# Substitutions in a minibinder for a Stappiaceae transcriptional regulator

The target is a transcriptional regulator from Stappiaceae, or possibly one domain of it.

Target: MESESQLGLATVLSVCNGPSSLSRKLGGHPTPQAISQWNRVPAERVPEISNVTGVPRHVIRPDLYQVPSLAREQSSSSPQTSKNVGVDP

Starting binder: QPRRFRLSEEQIEIIRENRRVLLALLRLYRRARGRRRRRVARMTARFLYPEAAAEFTDEEAEEVVEELERYLAQ

Structure prediction before any mutation:
């Protein structure tokens, strides 16, 4: 069964075109072979991998990071939002 | 043309800021089948609709991906 964390790793590897490219972006550590054995990105590597790939942390490990709220109702009562939906009734 | 999900300015801004990642998710979606495809669609929908997507069905999440694909093809 494939989890969202496994898909997060797949997304990183798709952006990078594979484990060897990701290993090089990380300075050779971990090796491509080690990355190939991952089921998900290790928690301690998420910030660095996010930085070097541009993949947001909440995509890499959705179980550890929440999607940033674009409109956290705590700031500017801006009128630009009047909706929030994309769901058809 | 399916029109159940329209991309508002909020979604367009997310797409603009994250185009590389969303294109990667579309590649995964197009190659995937079955449960993996549905899960990629849910991840993509959550990205574009951070608060509403928890309520989406699998079909609704796939419609979001289709609308994203149409937008990016323009």
């Amino acid at each position: 069964m494939e989890s969202e964390s496994q898909l997060g790793l797949a997304t990183v590897l798709s952006v990078c075109n594979g484990p060897s490219s990701l290993s090089r972006k990380l300075g050779g550590h971990p090796t491509p072979q080690a990355i190939s054995q991952w089921n998900r990105v290790p928690a301690e590597r998420v910030p660095e991998i996010s930085n070097v790939t541009g993949v947001p942390r909440h995509v890499i490990r959705p179980d550890l990071y929440q999607v940033p709220s674009l409109a956290r109702e705590q700031s500017s009562s801006s009128p630009q939002t009047s909706k929030n939906v994309g769901v058809d009734p | 043309q399916p029109r159940r999900f329209r991309l508002s300015e909020e979604q367009i801004e997310i797409i603009r800021e994250n185009r590389r990642v969303l294109l990667a998710l579309l590649r995964l979606y197009r190659r995937a089948r079955g449960r993996r495809r549905r899960r990629v669609a849910r991840m993509t929908a959550r990205f574009l609709y951070p608060e509403a997507a928890a309520e989406f069905t699998d079909e609704e999440a796939e419609e979001v991906v289709e609308e994203l694909e149409r937008y990016l093809a323009q």

All structures and binding effects described here are computed predictions, not measurements.

## R to L at position 4

The binder's R4, in a loop, only brushes target G86, V87 and D88. Is the leucine mutant predicted to bind more tightly or more loosely than the starting design, our reference?

Neither, so the reference stays. L4 makes no lasting contact, suggesting that the arginine contributes little.

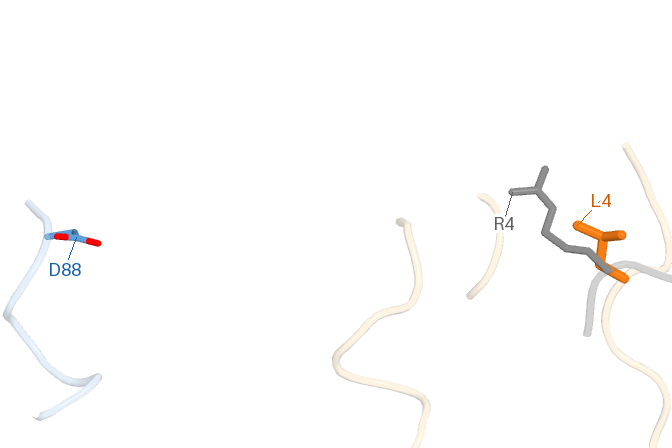
R to L at position 4 near target D88, with the old side chain gray, the new one orange and the target blue. These views use one predicted model apiece and draw its polar contacts as dashes; the text counts only contacts that most of the models share.

## R to L at position 35, R to Y at position 39

In binder helix 2, R35 grazes target M1, while R39 hydrogen-bonds to the backbone of target E2 and rests against S3 and L7. With both substitutions, is binding predicted to drop?

Yes, sharply. The model cannot place the mutant with confidence. A rigid aromatic ring may fit poorly at 39, but either substitution could be responsible.

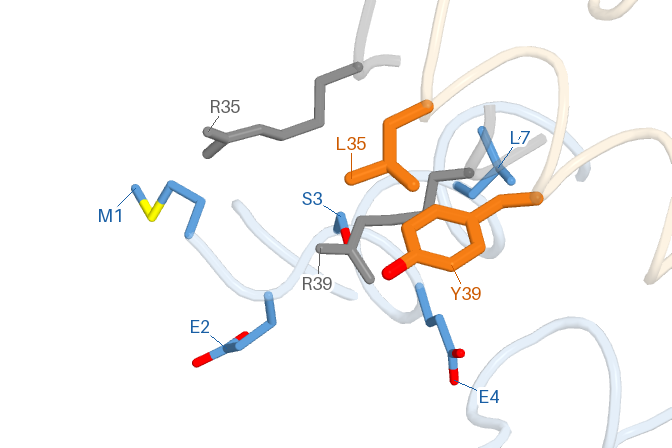
The substitutions at 35 and 39 beside target M1, E2, S3, E4 and L7.

## R to M at position 35, V to I at position 40

Binder R35 skims target M1, and V40, also in helix 2, sits against target L7. Would ordering this mutant be expected to give a better binder?

Yes, and it becomes the reference. M35 packs against M1, and I40 keeps the L7 contact. Isoleucine's extra carbon may fill this nonpolar spot better, though the pair shares the credit.

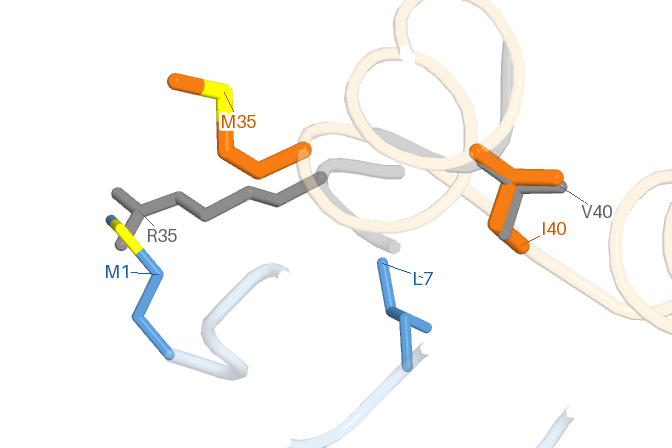
The substitutions at 35 and 40 with target M1 and L7.

## L to T at position 25

L25, in binder helix 1, lies against target T11. How does the mutant's predicted binding compare with the reference?

It is far weaker. T25 hardly reaches T11, and binder M43 loses target E4, although binder L28 gains target S14. Threonine is probably too short and polar to replace leucine's packing.

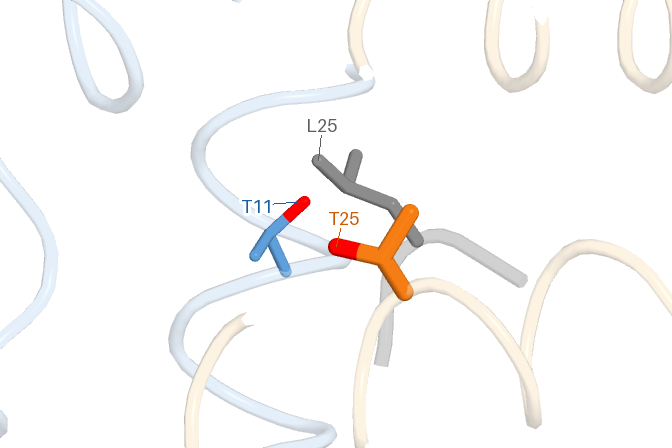
L to T at position 25 facing target T11.

## R to L at position 39

In the reference, binder R39 leans on target M1 and E2 and hydrogen-bonds to the E2 backbone. Is any binding benefit predicted from leucine?

Yes, and this mutant is the new reference. L39 settles against target S3 and L7. Burying nonpolar surface beside L7 apparently outweighs the lost hydrogen bond.

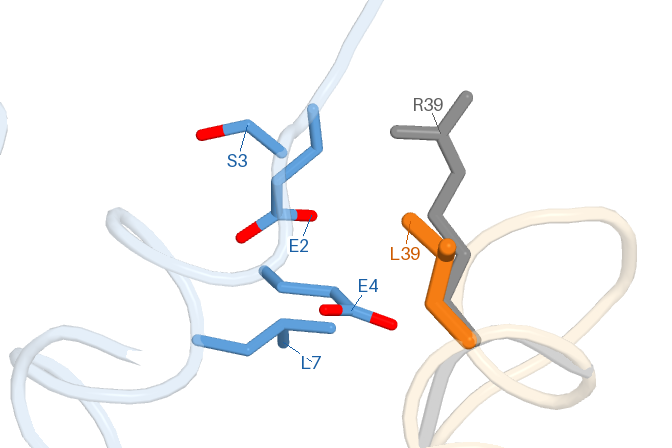
R to L at position 39 near target E2, S3, E4 and L7, with the old binder overlaid on the new pose.

## A to L at position 24, R to V at position 42

Binder A24, in helix 1, lightly touches target T11, S14 and V15. R42, in helix 2, grazes target E4. Is the mutant predicted to bind more tightly or more loosely?

Much more loosely, and no reliable pose emerges. Leucine may crowd the target helix, while valine removes a positive charge near E4 and favors helices less.

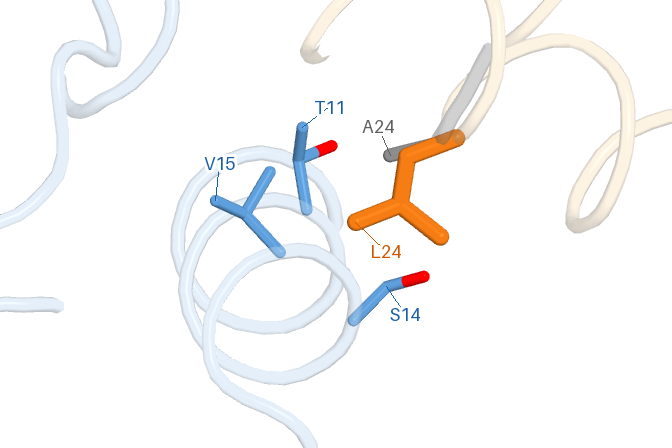
A to L at position 24, overlaid on the reference pose beside target T11, S14 and V15.

## M to I at position 43, E to N at position 51

Binder M43, in helix 2, contacts target E4 and L7, and loop residue E51 brushes target S69. Assuming both are replaced, is binding predicted to fall?

Yes, steeply. I43 adds target V59 and N51 meets target L70, but the binder shifts and its F47 loses target H58. Branched isoleucine may fit less well than flexible methionine, though neither substitution is tried alone.

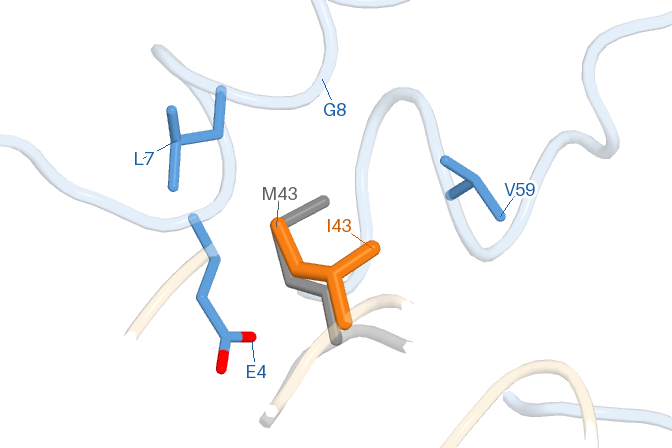
M to I at position 43 among target E4, L7, G8 and V59.

## R to P at position 3, F to M at position 56

Neither of these binder loop residues holds a contact with the target. Should we expect a better binder if we order this mutant?

No, about an equivalent one, so the reference stays. P3 and M56 also make no stable contact, which likely explains the tolerance.

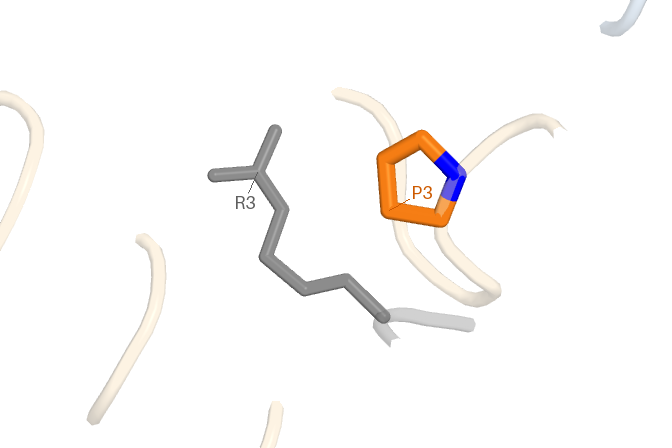
R to P at position 3, with the old binder overlaid on the new pose and no target residue near enough to draw.

## L to H at position 25, R to L at position 36

Binder L25 rests on target T11. R36, in helix 2, forms a salt bridge with target E2 and lies against L7. How is the mutant predicted to bind?

Far more weakly than the reference. H25 touches and hydrogen-bonds to T11, but L36 disengages. The pose moves, separating binder V21, L28 and P50 from target P56, T11 and V67, respectively. One new hydrogen bond seemingly cannot repay the lost salt bridge and packing.

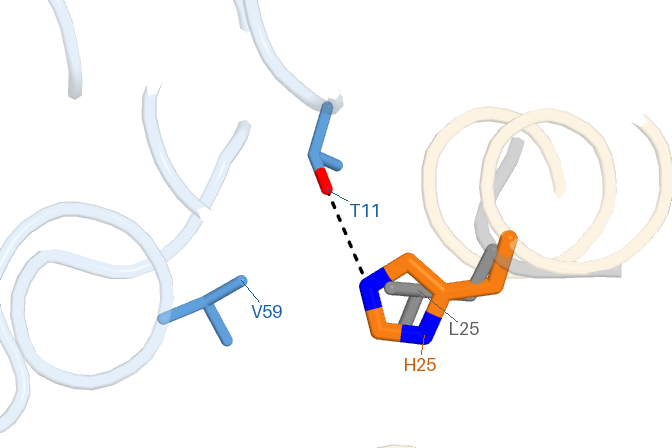
L to H at position 25 with target T11 and V59.

## E to I at position 10, A to T at position 24

In binder helix 1, E10 has no regular target partner, and A24 just reaches target T11, S14 and V15. Does this pair bring any predicted benefit?

None; it is a liability. I10 stays unengaged. T24 presses on all three target residues, but the binder shifts, its L25 losing target T11 and its L28 losing target A10. The added bulk may wedge the helices apart.

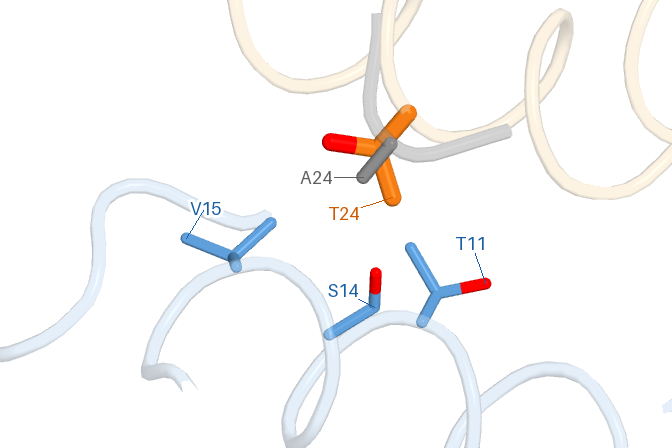
A to T at position 24 beside target T11, S14 and V15.

## P to R at position 50, E to K at position 51

In a binder loop, P50 sits on target V67 and E51 skims target S69. Is predicted binding tighter or looser with these substitutions?

Much looser. Neither new residue holds a contact, and the pose changes, bringing binder A24 against target S14. Proline probably supplies both nonpolar contact and loop rigidity, though the charge reversal at 51 may also matter.

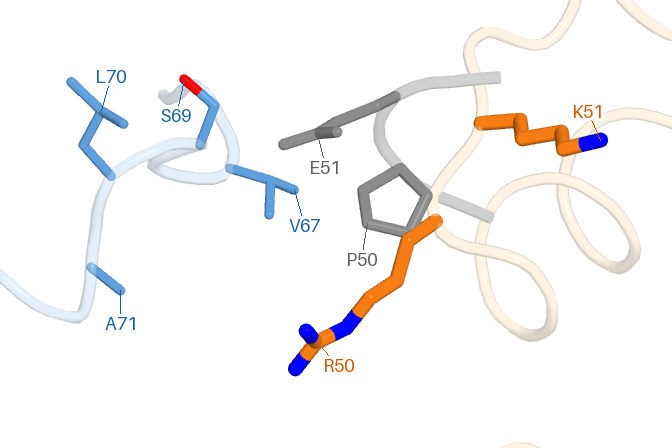
The substitutions at 50 and 51 near target V67, S69, L70 and A71.

## R to N at position 36, F to A at position 47

Binder R36 pairs with target E2 and touches L7. F47, in helix 2, nestles against target P56, H58 and V59. If both change, is binding predicted to drop?

Yes. N36 touches E2 and hydrogen-bonds to its backbone, but A47 reaches nothing and the binder repositions. Losing the charge pair and the aromatic ring could each contribute.

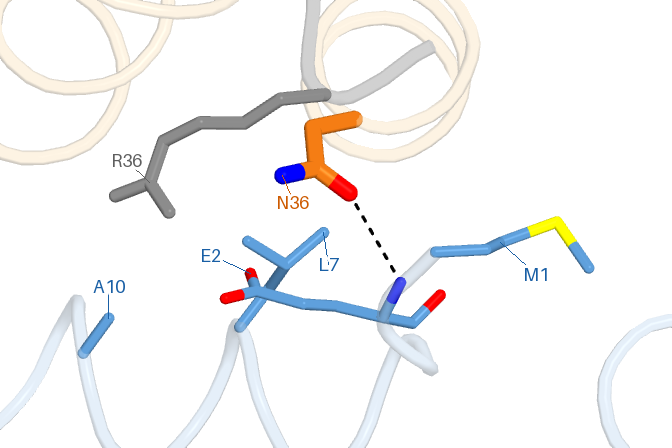
R to N at position 36 with target M1, E2, L7 and A10.

## L to P at position 39

Binder L39 covers target S3 and L7. Would ordering the proline mutant give a better predicted binder?

No, a much worse one. P39 scarcely touches L7. As the pose shifts, binder A24 gains target S14 and V15, but binder R36, F47 and P50 lose target L7, H58 and V67, respectively. Proline cannot donate a backbone hydrogen bond and probably distorts helix 2.

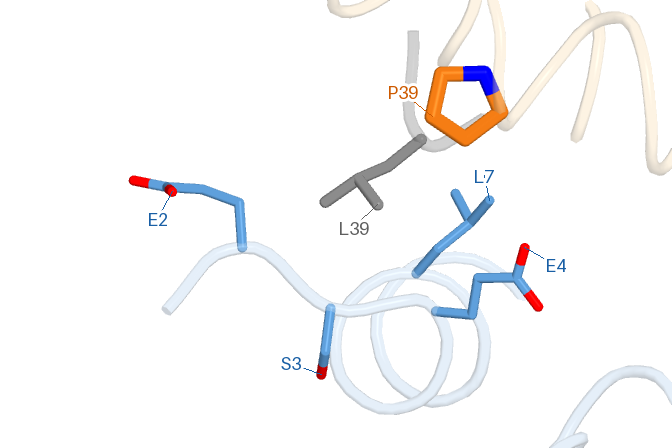
L to P at position 39 near target E2, S3, E4 and L7.

## A to D at position 24, R to K at position 42

Binder A24 lies at the edge of contact with target T11, S14 and V15, as R42 does with target E4. How does predicted binding compare with the reference?

It is much weaker, with no dependable pose. Lysine preserves the charge at 42, so suspicion falls on aspartate, whose charge would be costly to bury, but the effects are not separated.

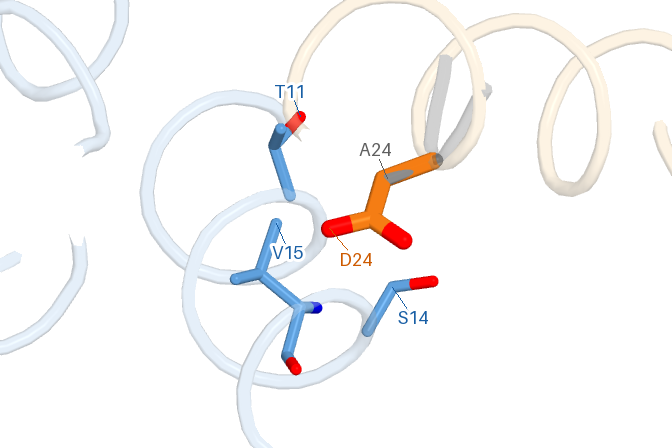
A to D at position 24, overlaid on the reference pose beside target T11, S14 and V15.

## L to S at position 39

Binder L39 rests against target S3 and L7. Is there any predicted benefit from serine?

No, it is a serious liability. S39 only grazes L7, and the binder moves. Serine disrupts helices less than proline, so lost nonpolar packing may be enough to explain both results.

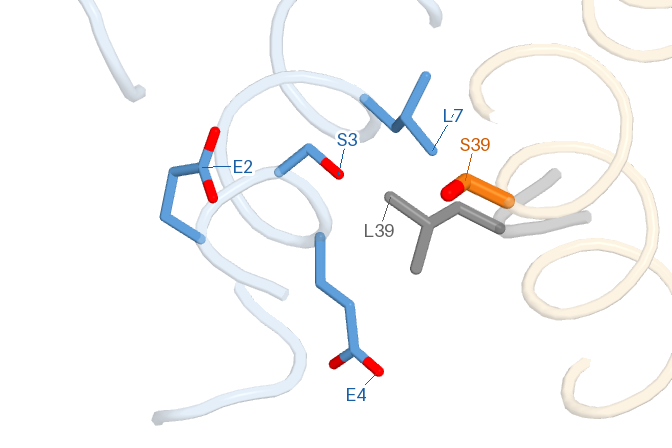
L to S at position 39 near target E2, S3, E4 and L7.

## E to R at position 13, M to R at position 35

In the current reference, neither binder E13, in helix 1, nor M35 keeps a target contact. Is this mutant predicted to bind more tightly or more loosely?

More tightly, and it becomes the reference. The restored R35 packs against target M1, and binder R20 gains target V15. R13 has no steady partner, so the contacts explain the gain only in part.

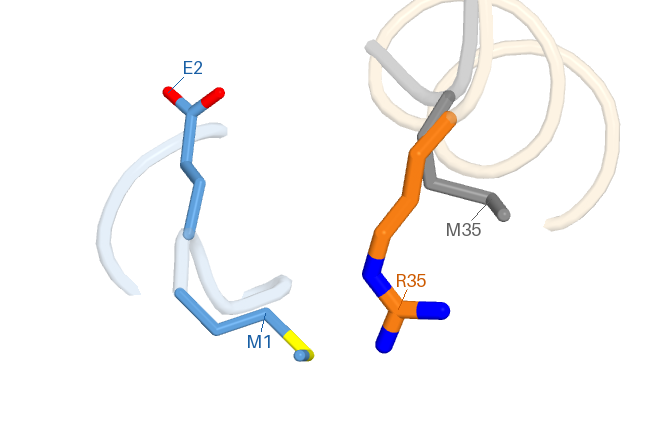
M to R at position 35 beside target M1 and E2.

## S to N at position 8, L to I at position 39

Binder S8 sits in a loop without a target partner, while L39 now touches target S3, E4 and L7. With both replaced, is binding predicted to drop?

No, it stays about level, and the reference stands. N8 remains unengaged, and I39 contacts target E2, E4 and L7. Similar size and nonpolar character probably let isoleucine stand in for leucine.

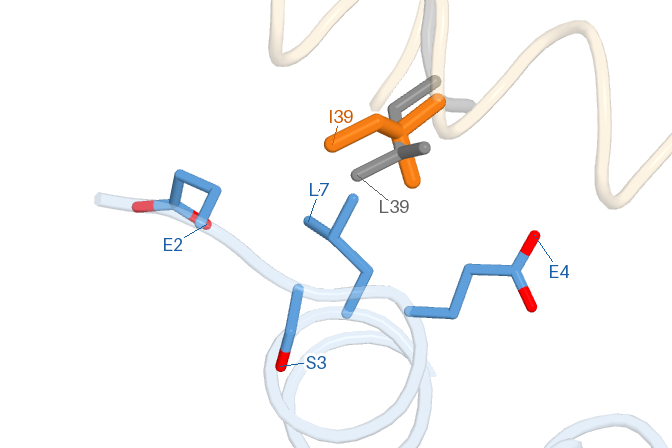
L to I at position 39 with target E2, S3, E4 and L7.

## The best design and what the target favors

Best design: QPRRFRLSEEQIRIIRENRRVLLALLRLYRRARGRRRRLIARMTARFLYPEAAAEFTDEEAEEVVEELERYLAQ

It carries E to R at position 13, R to L at position 39 and V to I at position 40. Its interface is modelled with confidence, and its predicted binding is far better than the starting design's.

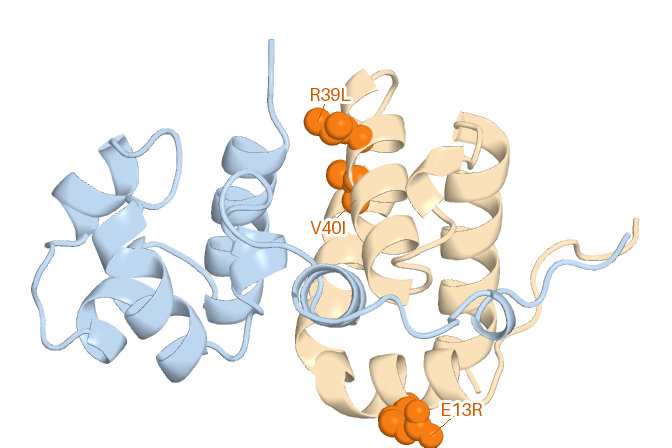
The final complex, with the target pale blue, the binder pale orange and the changed side chains as orange spheres.

The predictions favor nonpolar packing around target L7, from binder L39, I40 and M43, flanked by salt bridges from binder R36 and R46 to target E2 and E4. Position 39 suits leucine or isoleucine, and fares badly with serine or proline.

In binder helix 1, they favor leucine at 25 against target T11 and small alanine at 24. The untested V21, R27 and L28 also hold the interface, with R27 hydrogen-bonding to target S14. Farther along, the models favor keeping the binder's aromatic F47 against target P56, H58 and V59, and its P50 against target V67.

Avoid polar replacements at binder position 25, bulk or charge at 24, and removing the charge at 36, remembering that most of this evidence comes from paired substitutions. A new contact is a poor bargain in these predictions when it displaces established ones.